Side-chain substitutions in a minibinder against coenzyme F420 hydrogenase

The target was a protein from Syntrophobacteraceae annotated as coenzyme F420 hydrogenase, possibly a single domain of it.

Target sequence: MLGELSDLYSKPLLVLGCGNTLFGDDGFGPEVARRLAVARDLPATVGVLDAGTGVRDLLFDLLLLSERPTAIVVVDAVSDTGRPPGTLMELEVERLPAAKSTDFSLHQFPSVNLLRELEQQAGVAVRVLVVQTEAIPDQVRPGLSRPVAAAVPAACRWIRETIGGFL

Starting binder, 64 residues: MSEKERIKLIIINSIDAIGYAKYILKIVKKMEREGETKELRGALIRAVKQLIDDLEAVLELAKQ

Predicted structure:
Amino acid sequence: MLGELSDLYSKPLLVLGCGNTLFGDDGFGPEVARRLAVARDLPATVGVLDAGTGVRDLLFDLLLLSERPTAIVVVDAVSDTGRPPGTLMELEVERLPAAKSTDFSLHQFPSVNLLRELEQQAGVAVRVLVVQTEAIPDQVRPGLSRPVAAAVPAACRWIRETIGGFL
Amino acid sequence: MSEKERIKLIIINSIDAIGYAKYILKIVKKMEREGETKELRGALIRAVKQLIDDLEAVLELAKQ
């Protein structure tokens, strides 16, 4: 287990799918990661990880490693952006608001300072792709809403194109 | 600001603070194992500043 995580962190590019598949549209990131992993059409230099709800701990771990990816892609879901459900947006880490907001998922956007530290102190290029959710249930209800499910193929395409640009 | 929004912001800042507190401990344990470096000291100082900011935000929200 530890050896496998260490091997994953040693890859130059890491794609992190974030969220909880048990709670509706919060499963977007993990589903994108699953689709990319099953397709097996990414270079061997790219790791794909379902980070689940543990992405914050993973980011803290990356800050402590002496060997870490040169780039990461974070895939997540957000609420209340004013955009239609299923809209994909790239968020620029430099332009993310310093003030915390209830407009973003609780498990993702308290990490703005971590993403900035990875870029500024660790030299890790960071790209953030999010989808506007339709709803996140307050009880276990797996499965993406129709508009968010429809966004998964476009997210995968964006990631494939983005990975090409890193190298 | 509604009571619901205020409470959500307290939760968000509290979750962030918990993460930084755990990270601070990991930094210091690494210093104990491997020795203090300029890089580890810098990371510690930055992490402590973030924890303070999170707790000050919770305090200010709680006073409202």

The target site combined nonpolar helical residues (Phe60, Leu63, Leu64, Leu114) with charged and polar ones (Arg56, Asp57, Asp61, Thr102, Asn113, Glu117, Gln121). Loops contributed Arg68, Lys100, Ser101, His107 and Ser111. The binder faced this surface with two helices.

All binding outcomes rest on predicted structures, and both were computed rather than measured. Each variant was made from, and compared with, the best design so far, called the current lead.

K22S+K26L+A43T changed both helices. Binder Lys26 had formed a salt bridge with target Asp61 and lain against Leu64, Ala43 had grazed target Glu117, and Lys22 had no consistent partner. Predicted binding worsened, and the complex could not be modelled reliably. Leucine cannot pair with aspartate, which may have contributed.

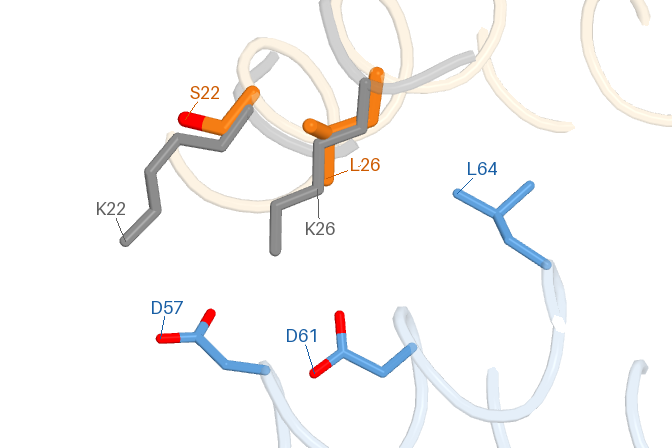
K26L and K22S near target Asp57, Asp61 and Leu64, with old side chains gray, new ones orange and target residues blue. The close-ups each come from a single predicted structure, whose polar contacts are dashed; the text counts only contacts that most of the models share.

G19S+Y20H+R46K replaced binder Gly19, marginally near target Arg56 and Phe60; Tyr20, resting on target Phe60 and Leu114; and Arg46, which met target Gln121 and paired with Glu117. For this variant, binding probably deteriorated sharply. No dependable arrangement emerged, so the cause was unresolved, although histidine offers less nonpolar surface than tyrosine.

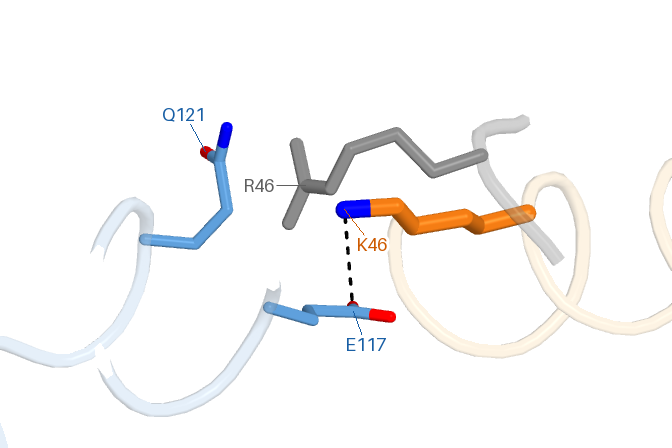
R46K with target Glu117 and Gln121.

A43F enlarged a helix 2 residue that had only brushed target Glu117. According to the model, it likely enhanced binding, and the variant became the current lead. The new ring packed against target Leu63 and Glu117, while binder Lys26 lost contact with target Leu64. Phenylalanine presumably covered nonpolar surface that alanine was too short to reach.

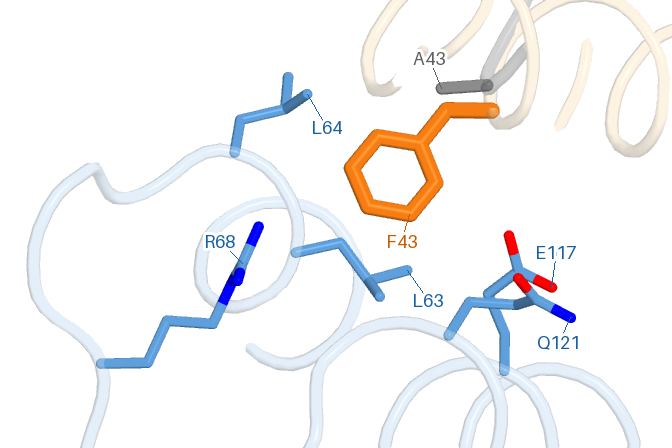
A43F with target Leu63, Leu64 and Glu117.

D16F+E39A removed two binder carboxylates: Asp16 had paired with target Arg56 and Lys100, and Glu39 with target Arg68. The predicted consequence was much weaker binding. Binder Phe16 lay against target Arg56, Phe109 and Pro110, and Ala39 had no regular partner. The added packing apparently could not make up for the lost salt bridges.

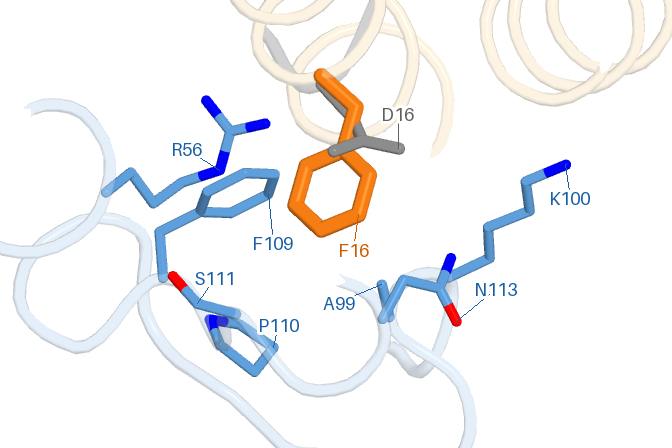
D16F with target Arg56, Lys100, Phe109 and Pro110.

K8R+Y20F made conservative changes to binder Lys8, which touched target Thr102, and Tyr20, which touched target Phe60 and Leu114. For this pair, binding probably declined. Binder Arg8 retained its contact, whereas Phe20 kept only target Phe60. The tyrosine hydroxyl may have helped seat the ring, but its effect was not isolated.

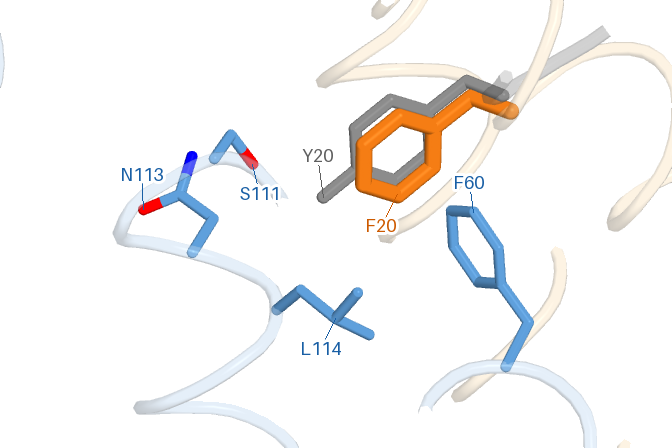
Y20F with target Phe60 and Leu114.

D16I+F43W+D54E altered binder Asp16, paired with target Arg56 and Lys100; Phe43, against target Leu63 and Glu117; and Asp54, also paired with Lys100. The model indicated that these changes likely diminished binding greatly, and it gave no trustworthy placement. Losing the charge at position 16 was one plausible cause, and the bulk of tryptophan another.

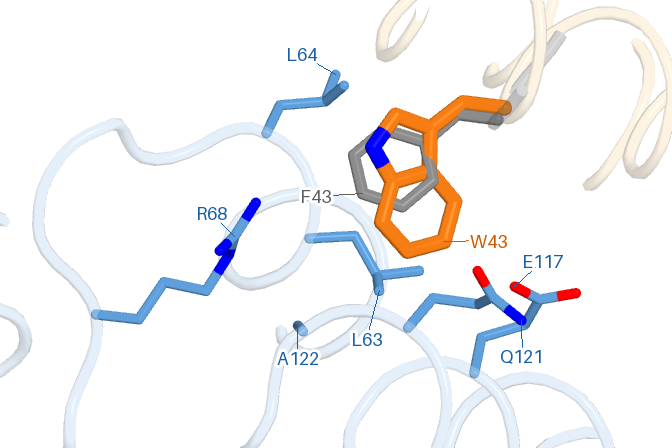
F43W with target Leu63, Leu64 and Glu117.

In I12F+N13Y+E39Q, binder Ile12 had contacted target Lys100, Thr102, Leu106 and Phe109, Asn13 had hydrogen-bonded to Lys100, and Glu39 had paired with target Arg68. Modelled binding worsened. Binder Phe12 instead met target Ala98, Ala99 and Gln108, Tyr13 found no steady partner, and Gln39 merely skimmed target Gln121. Binder Lys8 and Leu9 both left target Thr102, suggesting that the larger rings disturbed the fit around Lys100.

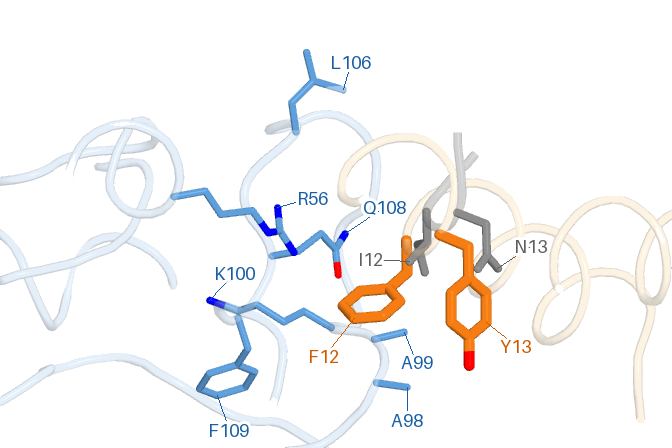
I12F and N13Y with target Ala98, Ala99, Lys100 and Gln108.

L9M+L40Y replaced binder Leu9, lying on target Ser101 and Thr102, and Leu40, at the fringe of target Leu64. For this variant, binding probably weakened. Binder Met9 touched target Lys100 and Thr102, and Tyr40 packed against Leu64 and hydrogen-bonded to its backbone, while binder Ile27 lost that leucine. These exchanges did not clearly explain the decline.

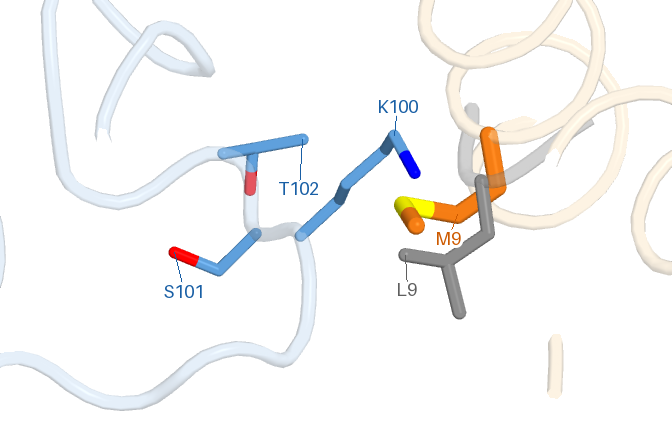
L9M with target Lys100, Ser101 and Thr102.

E5P+Y20R+Q50L changed binder Glu5, loosely near target Thr102; Tyr20, on target Phe60 and Leu114; and Gln50, hydrogen-bonded to target Asn113. By the model's account, binding likely fell steeply. Binder Arg20 kept target Phe60 and gained a salt bridge to Glu117, but binder Phe43 and Arg46 stopped packing against that glutamate. Leu50 lost the hydrogen bond, and Pro5, without a partner, may have unsettled the start of the binder's first helix.

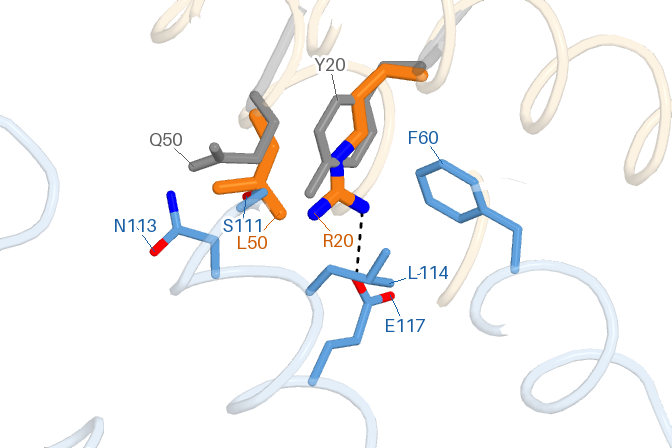
Y20R and Q50L with target Phe60, Asn113, Leu114 and Glu117.

N13S+K30D shortened binder Asn13, hydrogen-bonded to target Lys100, and reversed the charge of Lys30, then only lightly touching target Leu64 and Ser66. The computed consequence was far poorer binding. Binder Ser13 scarcely reached target Lys100, and Asp30 grazed Leu64. Both replacements may have been too short, though their effects could not be separated.

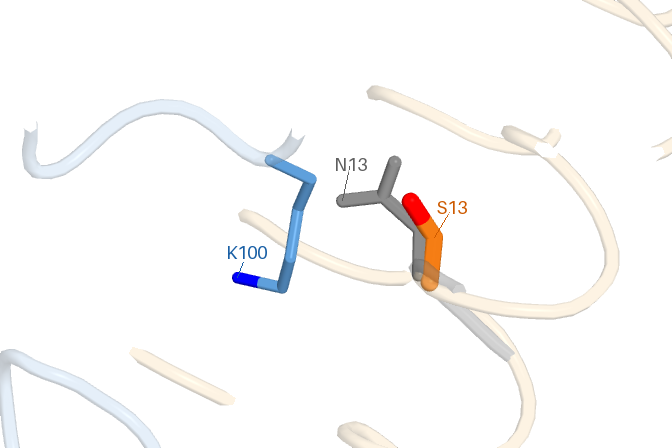
N13S with target Lys100.

S14T+D16E+G19D lay within helix 1. Binder Ser14 had no regular contact, Asp16 had paired with target Arg56 and Lys100, and Gly19 had barely met target Arg56 and Phe60. For this variant, binding probably improved, and it became the current lead with all three substitutions. Binder Glu16 kept both salt bridges, packed against target Arg56 and hydrogen-bonded to Ser111, while Asp19 added another salt bridge to Arg56. Binder Thr14 stayed uninvolved, and Tyr23 lost target Leu63. Fuller charge pairing around the arginine was a likely reason, though no single substitution could be credited.

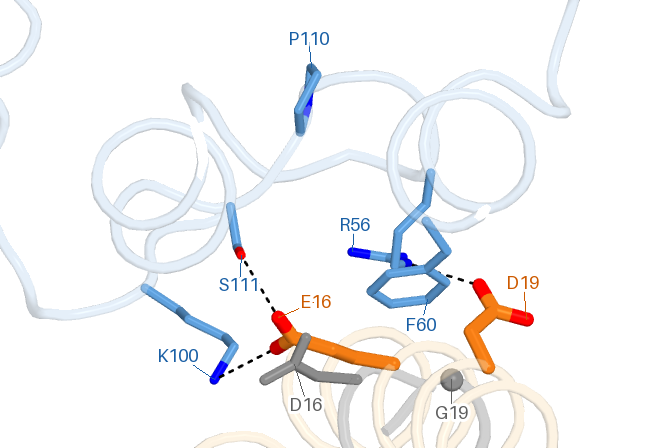
D16E and G19D with target Arg56, Lys100 and Ser111.

A57E placed a charge at a binder position with no consistent target contact. The model suggested essentially no effect on binding, and the current lead was kept. The glutamate also found no partner, as expected for a position away from the interface.

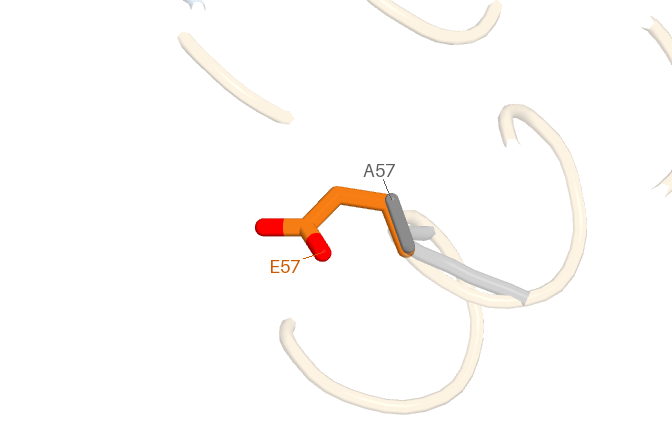
A57E, with no target residue close enough to be drawn.

L9F+E39I+Q50L replaced binder Leu9, against target Lys100, Ser101 and Thr102; Glu39, paired with target Arg68; and Gln50, hydrogen-bonded to target Asn113. Predicted binding worsened greatly, and the binder had no reliable position. Neither isoleucine nor leucine can supply those polar interactions, which may have mattered alongside the added bulk at position 9.

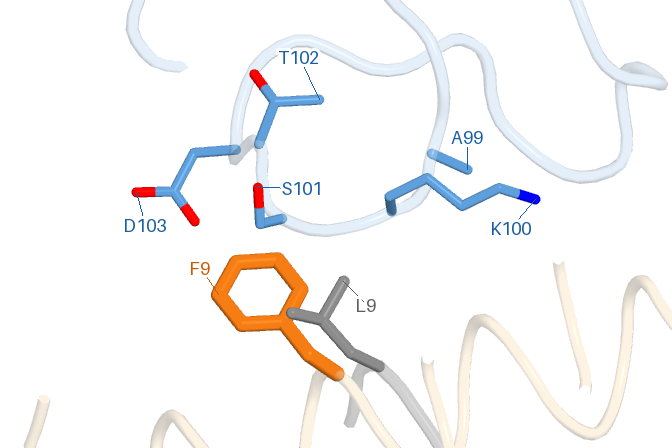
L9F with target Lys100, Ser101 and Thr102.

I11E+K49A changed two binder residues that lacked steady target contacts. For this pair, binding probably improved, and both substitutions entered the current lead. Neither new residue engaged the target, so contacts did not explain the gain. The more negative net charge might have suited the target's basic residues, although A57E had added negative charge without predicted benefit.

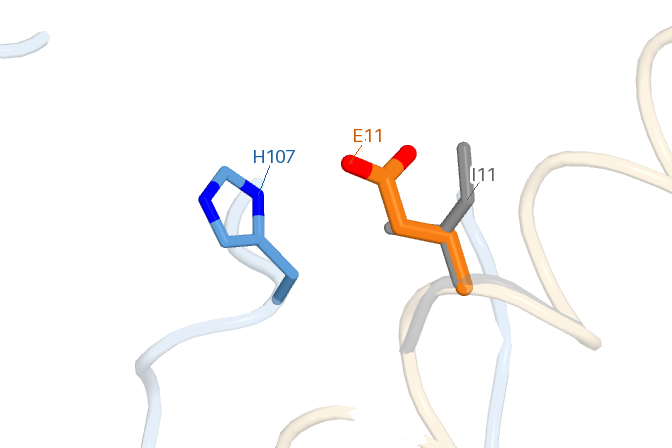
I11E near target His107.

K8S shortened a binder side chain that had rested on target Thr102. According to the model, binding was likely about the same, and the substitution was not retained. The serine only brushed Thr102, and binder Ile27 lost target Leu64. The lysine's packing therefore seemed dispensable.

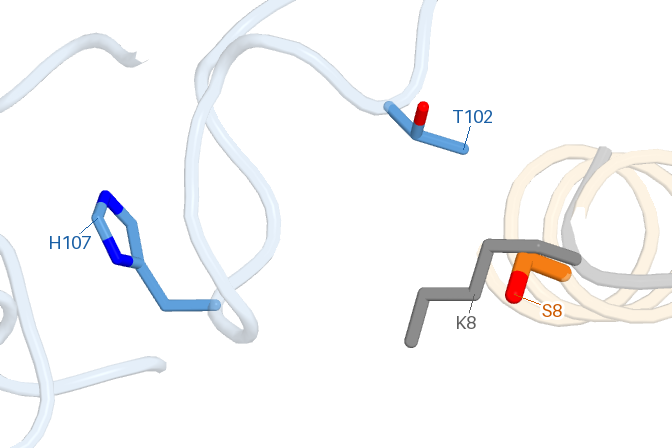
K8S with target Thr102 and His107.

K26R+F43V altered binder Lys26, paired with target Asp61, and Phe43, by now against target Leu63, Leu64 and Glu117. The modelled consequence was weaker binding. Binder Arg26 preserved the salt bridge and touched target Leu64, but Val43 hardly reached the ring's three partners. Binder Ile27 also lost its packing on target Leu64, and Lys30 its hydrogen bond there. Together with A43F, this pointed to a need for size at position 43.

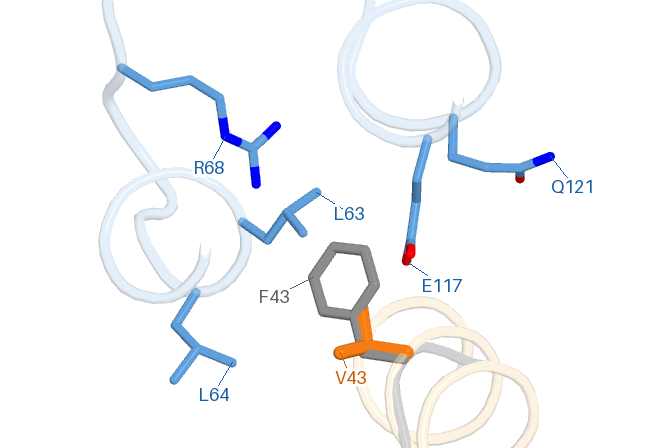
F43V with target Leu63, Leu64 and Glu117.

K30V replaced a binder lysine that, in the current lead, lay along target Leu64 and hydrogen-bonded to its backbone. For this single substitution, binding probably deteriorated sharply. Valine only grazed target Leu2 and Leu64, and binder Phe43 also lost Leu64. The position appeared to need a long side chain ending in a hydrogen-bond donor, which the earlier aspartate had also lacked.

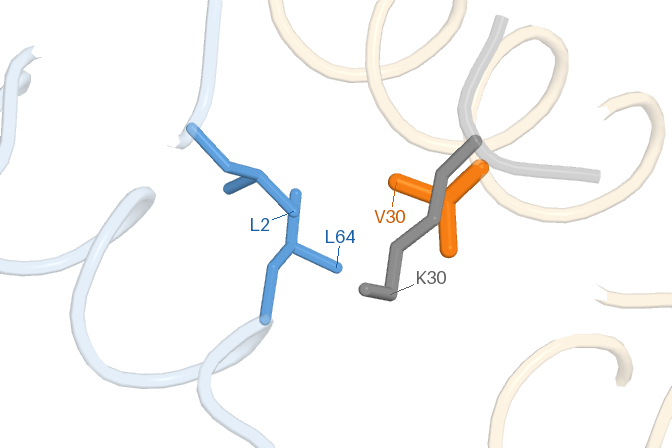
K30V with target Leu2 and Leu64.

E16R+Y23H changed binder Glu16, paired with target Arg56 and Lys100, and Tyr23, lying on target Phe60 and Leu64. The model indicated that the pair likely diminished binding greatly. Binder His23 kept both contacts, but Arg16 paired with target Asp103 instead, and binder Lys8 and Leu9 lost target Thr102. Repulsion from the two basic target residues was a plausible cause.

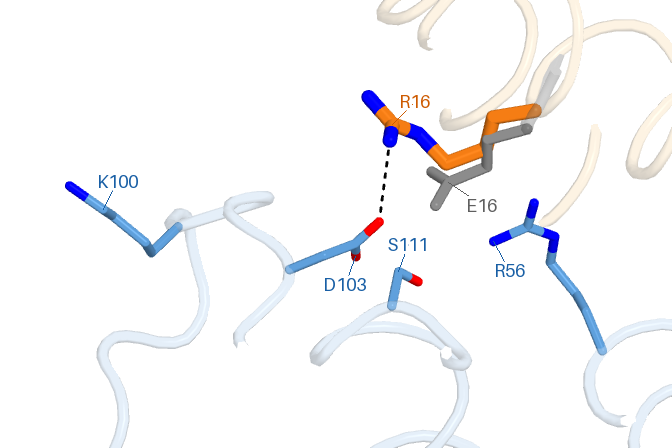
E16R with target Arg56, Lys100 and Asp103.

I12D+D19Y+K29E replaced binder Ile12, against target Lys100 and His107; Asp19, paired with target Arg56 but close to the like-charged Asp57; and Lys29, which had no regular partner. Predicted binding worsened greatly. Binder Tyr19 lay on target Arg56 and Phe60 without a salt bridge, and Asp12 and Glu29 made no steady contact. Binder Asn13 also lost its hydrogen bond to target Lys100. Losing both nonpolar packing and a charge pair probably outweighed any relief of repulsion.

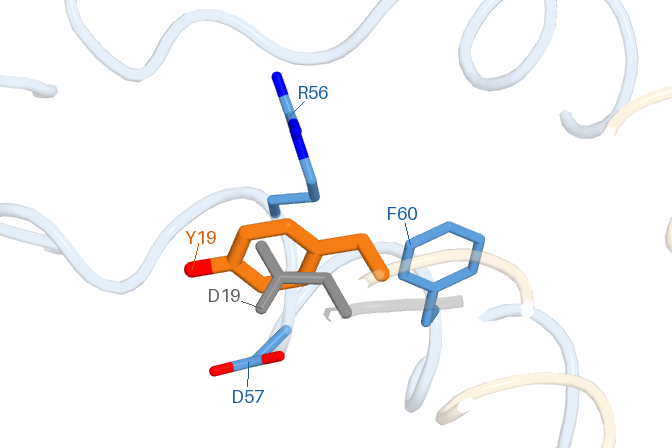
D19Y with target Arg56, Asp57 and Phe60.

The best design overall carried I11E+S14T+D16E+G19D+A43F+K49A. It was predicted to bind far better than the starting design, and its interface was modelled with confidence.

Final sequence: MSEKERIKLIEINTIEAIDYAKYILKIVKKMEREGETKELRGFLIRAVAQLIDDLEAVLELAKQ

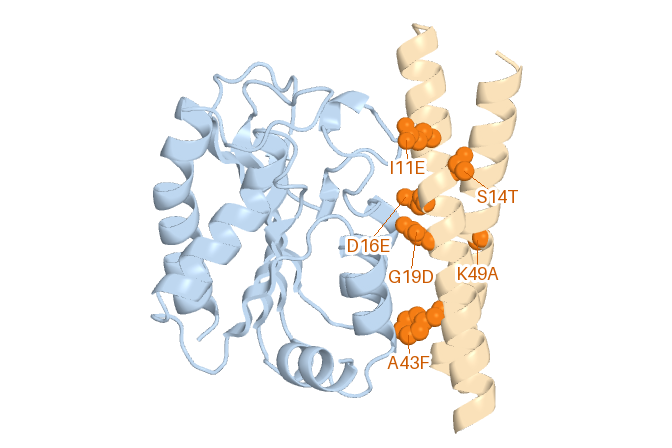
The final complex, with the target pale blue, the binder pale orange and side chains that differ from the start as orange spheres.

The predictions favored acidic binder side chains facing target Arg56 and Lys100: Glu16 between them, Asp19 at the arginine and Asp54 at the lysine. Every variant with a nonpolar or basic residue at position 16 fared much worse. Binder Leu9 and Ile12 supplied aliphatic packing around target Lys100, and Asn13 a hydrogen bond; variants with aromatic rings at these positions were disfavored.

At the target's nonpolar patch of Phe60, Leu63 and Leu64, the predictions favored binder Tyr20, Tyr23, Ile27 and Phe43, with the long Lys30 reaching the Leu64 backbone. Phe43 and Lys30 had the clearest support, from single substitutions, and short side chains at either position were best avoided. Around this patch, the preferred design paired binder Lys26 with target Asp61, Glu39 with Arg68, Arg46 with Glu117 and Gln50 with Asn113. Variants that traded such polar partners for nonpolar residues fared poorly, though always with other changes present. Binder positions 8 and 57 tolerated the substitutions tested there alone.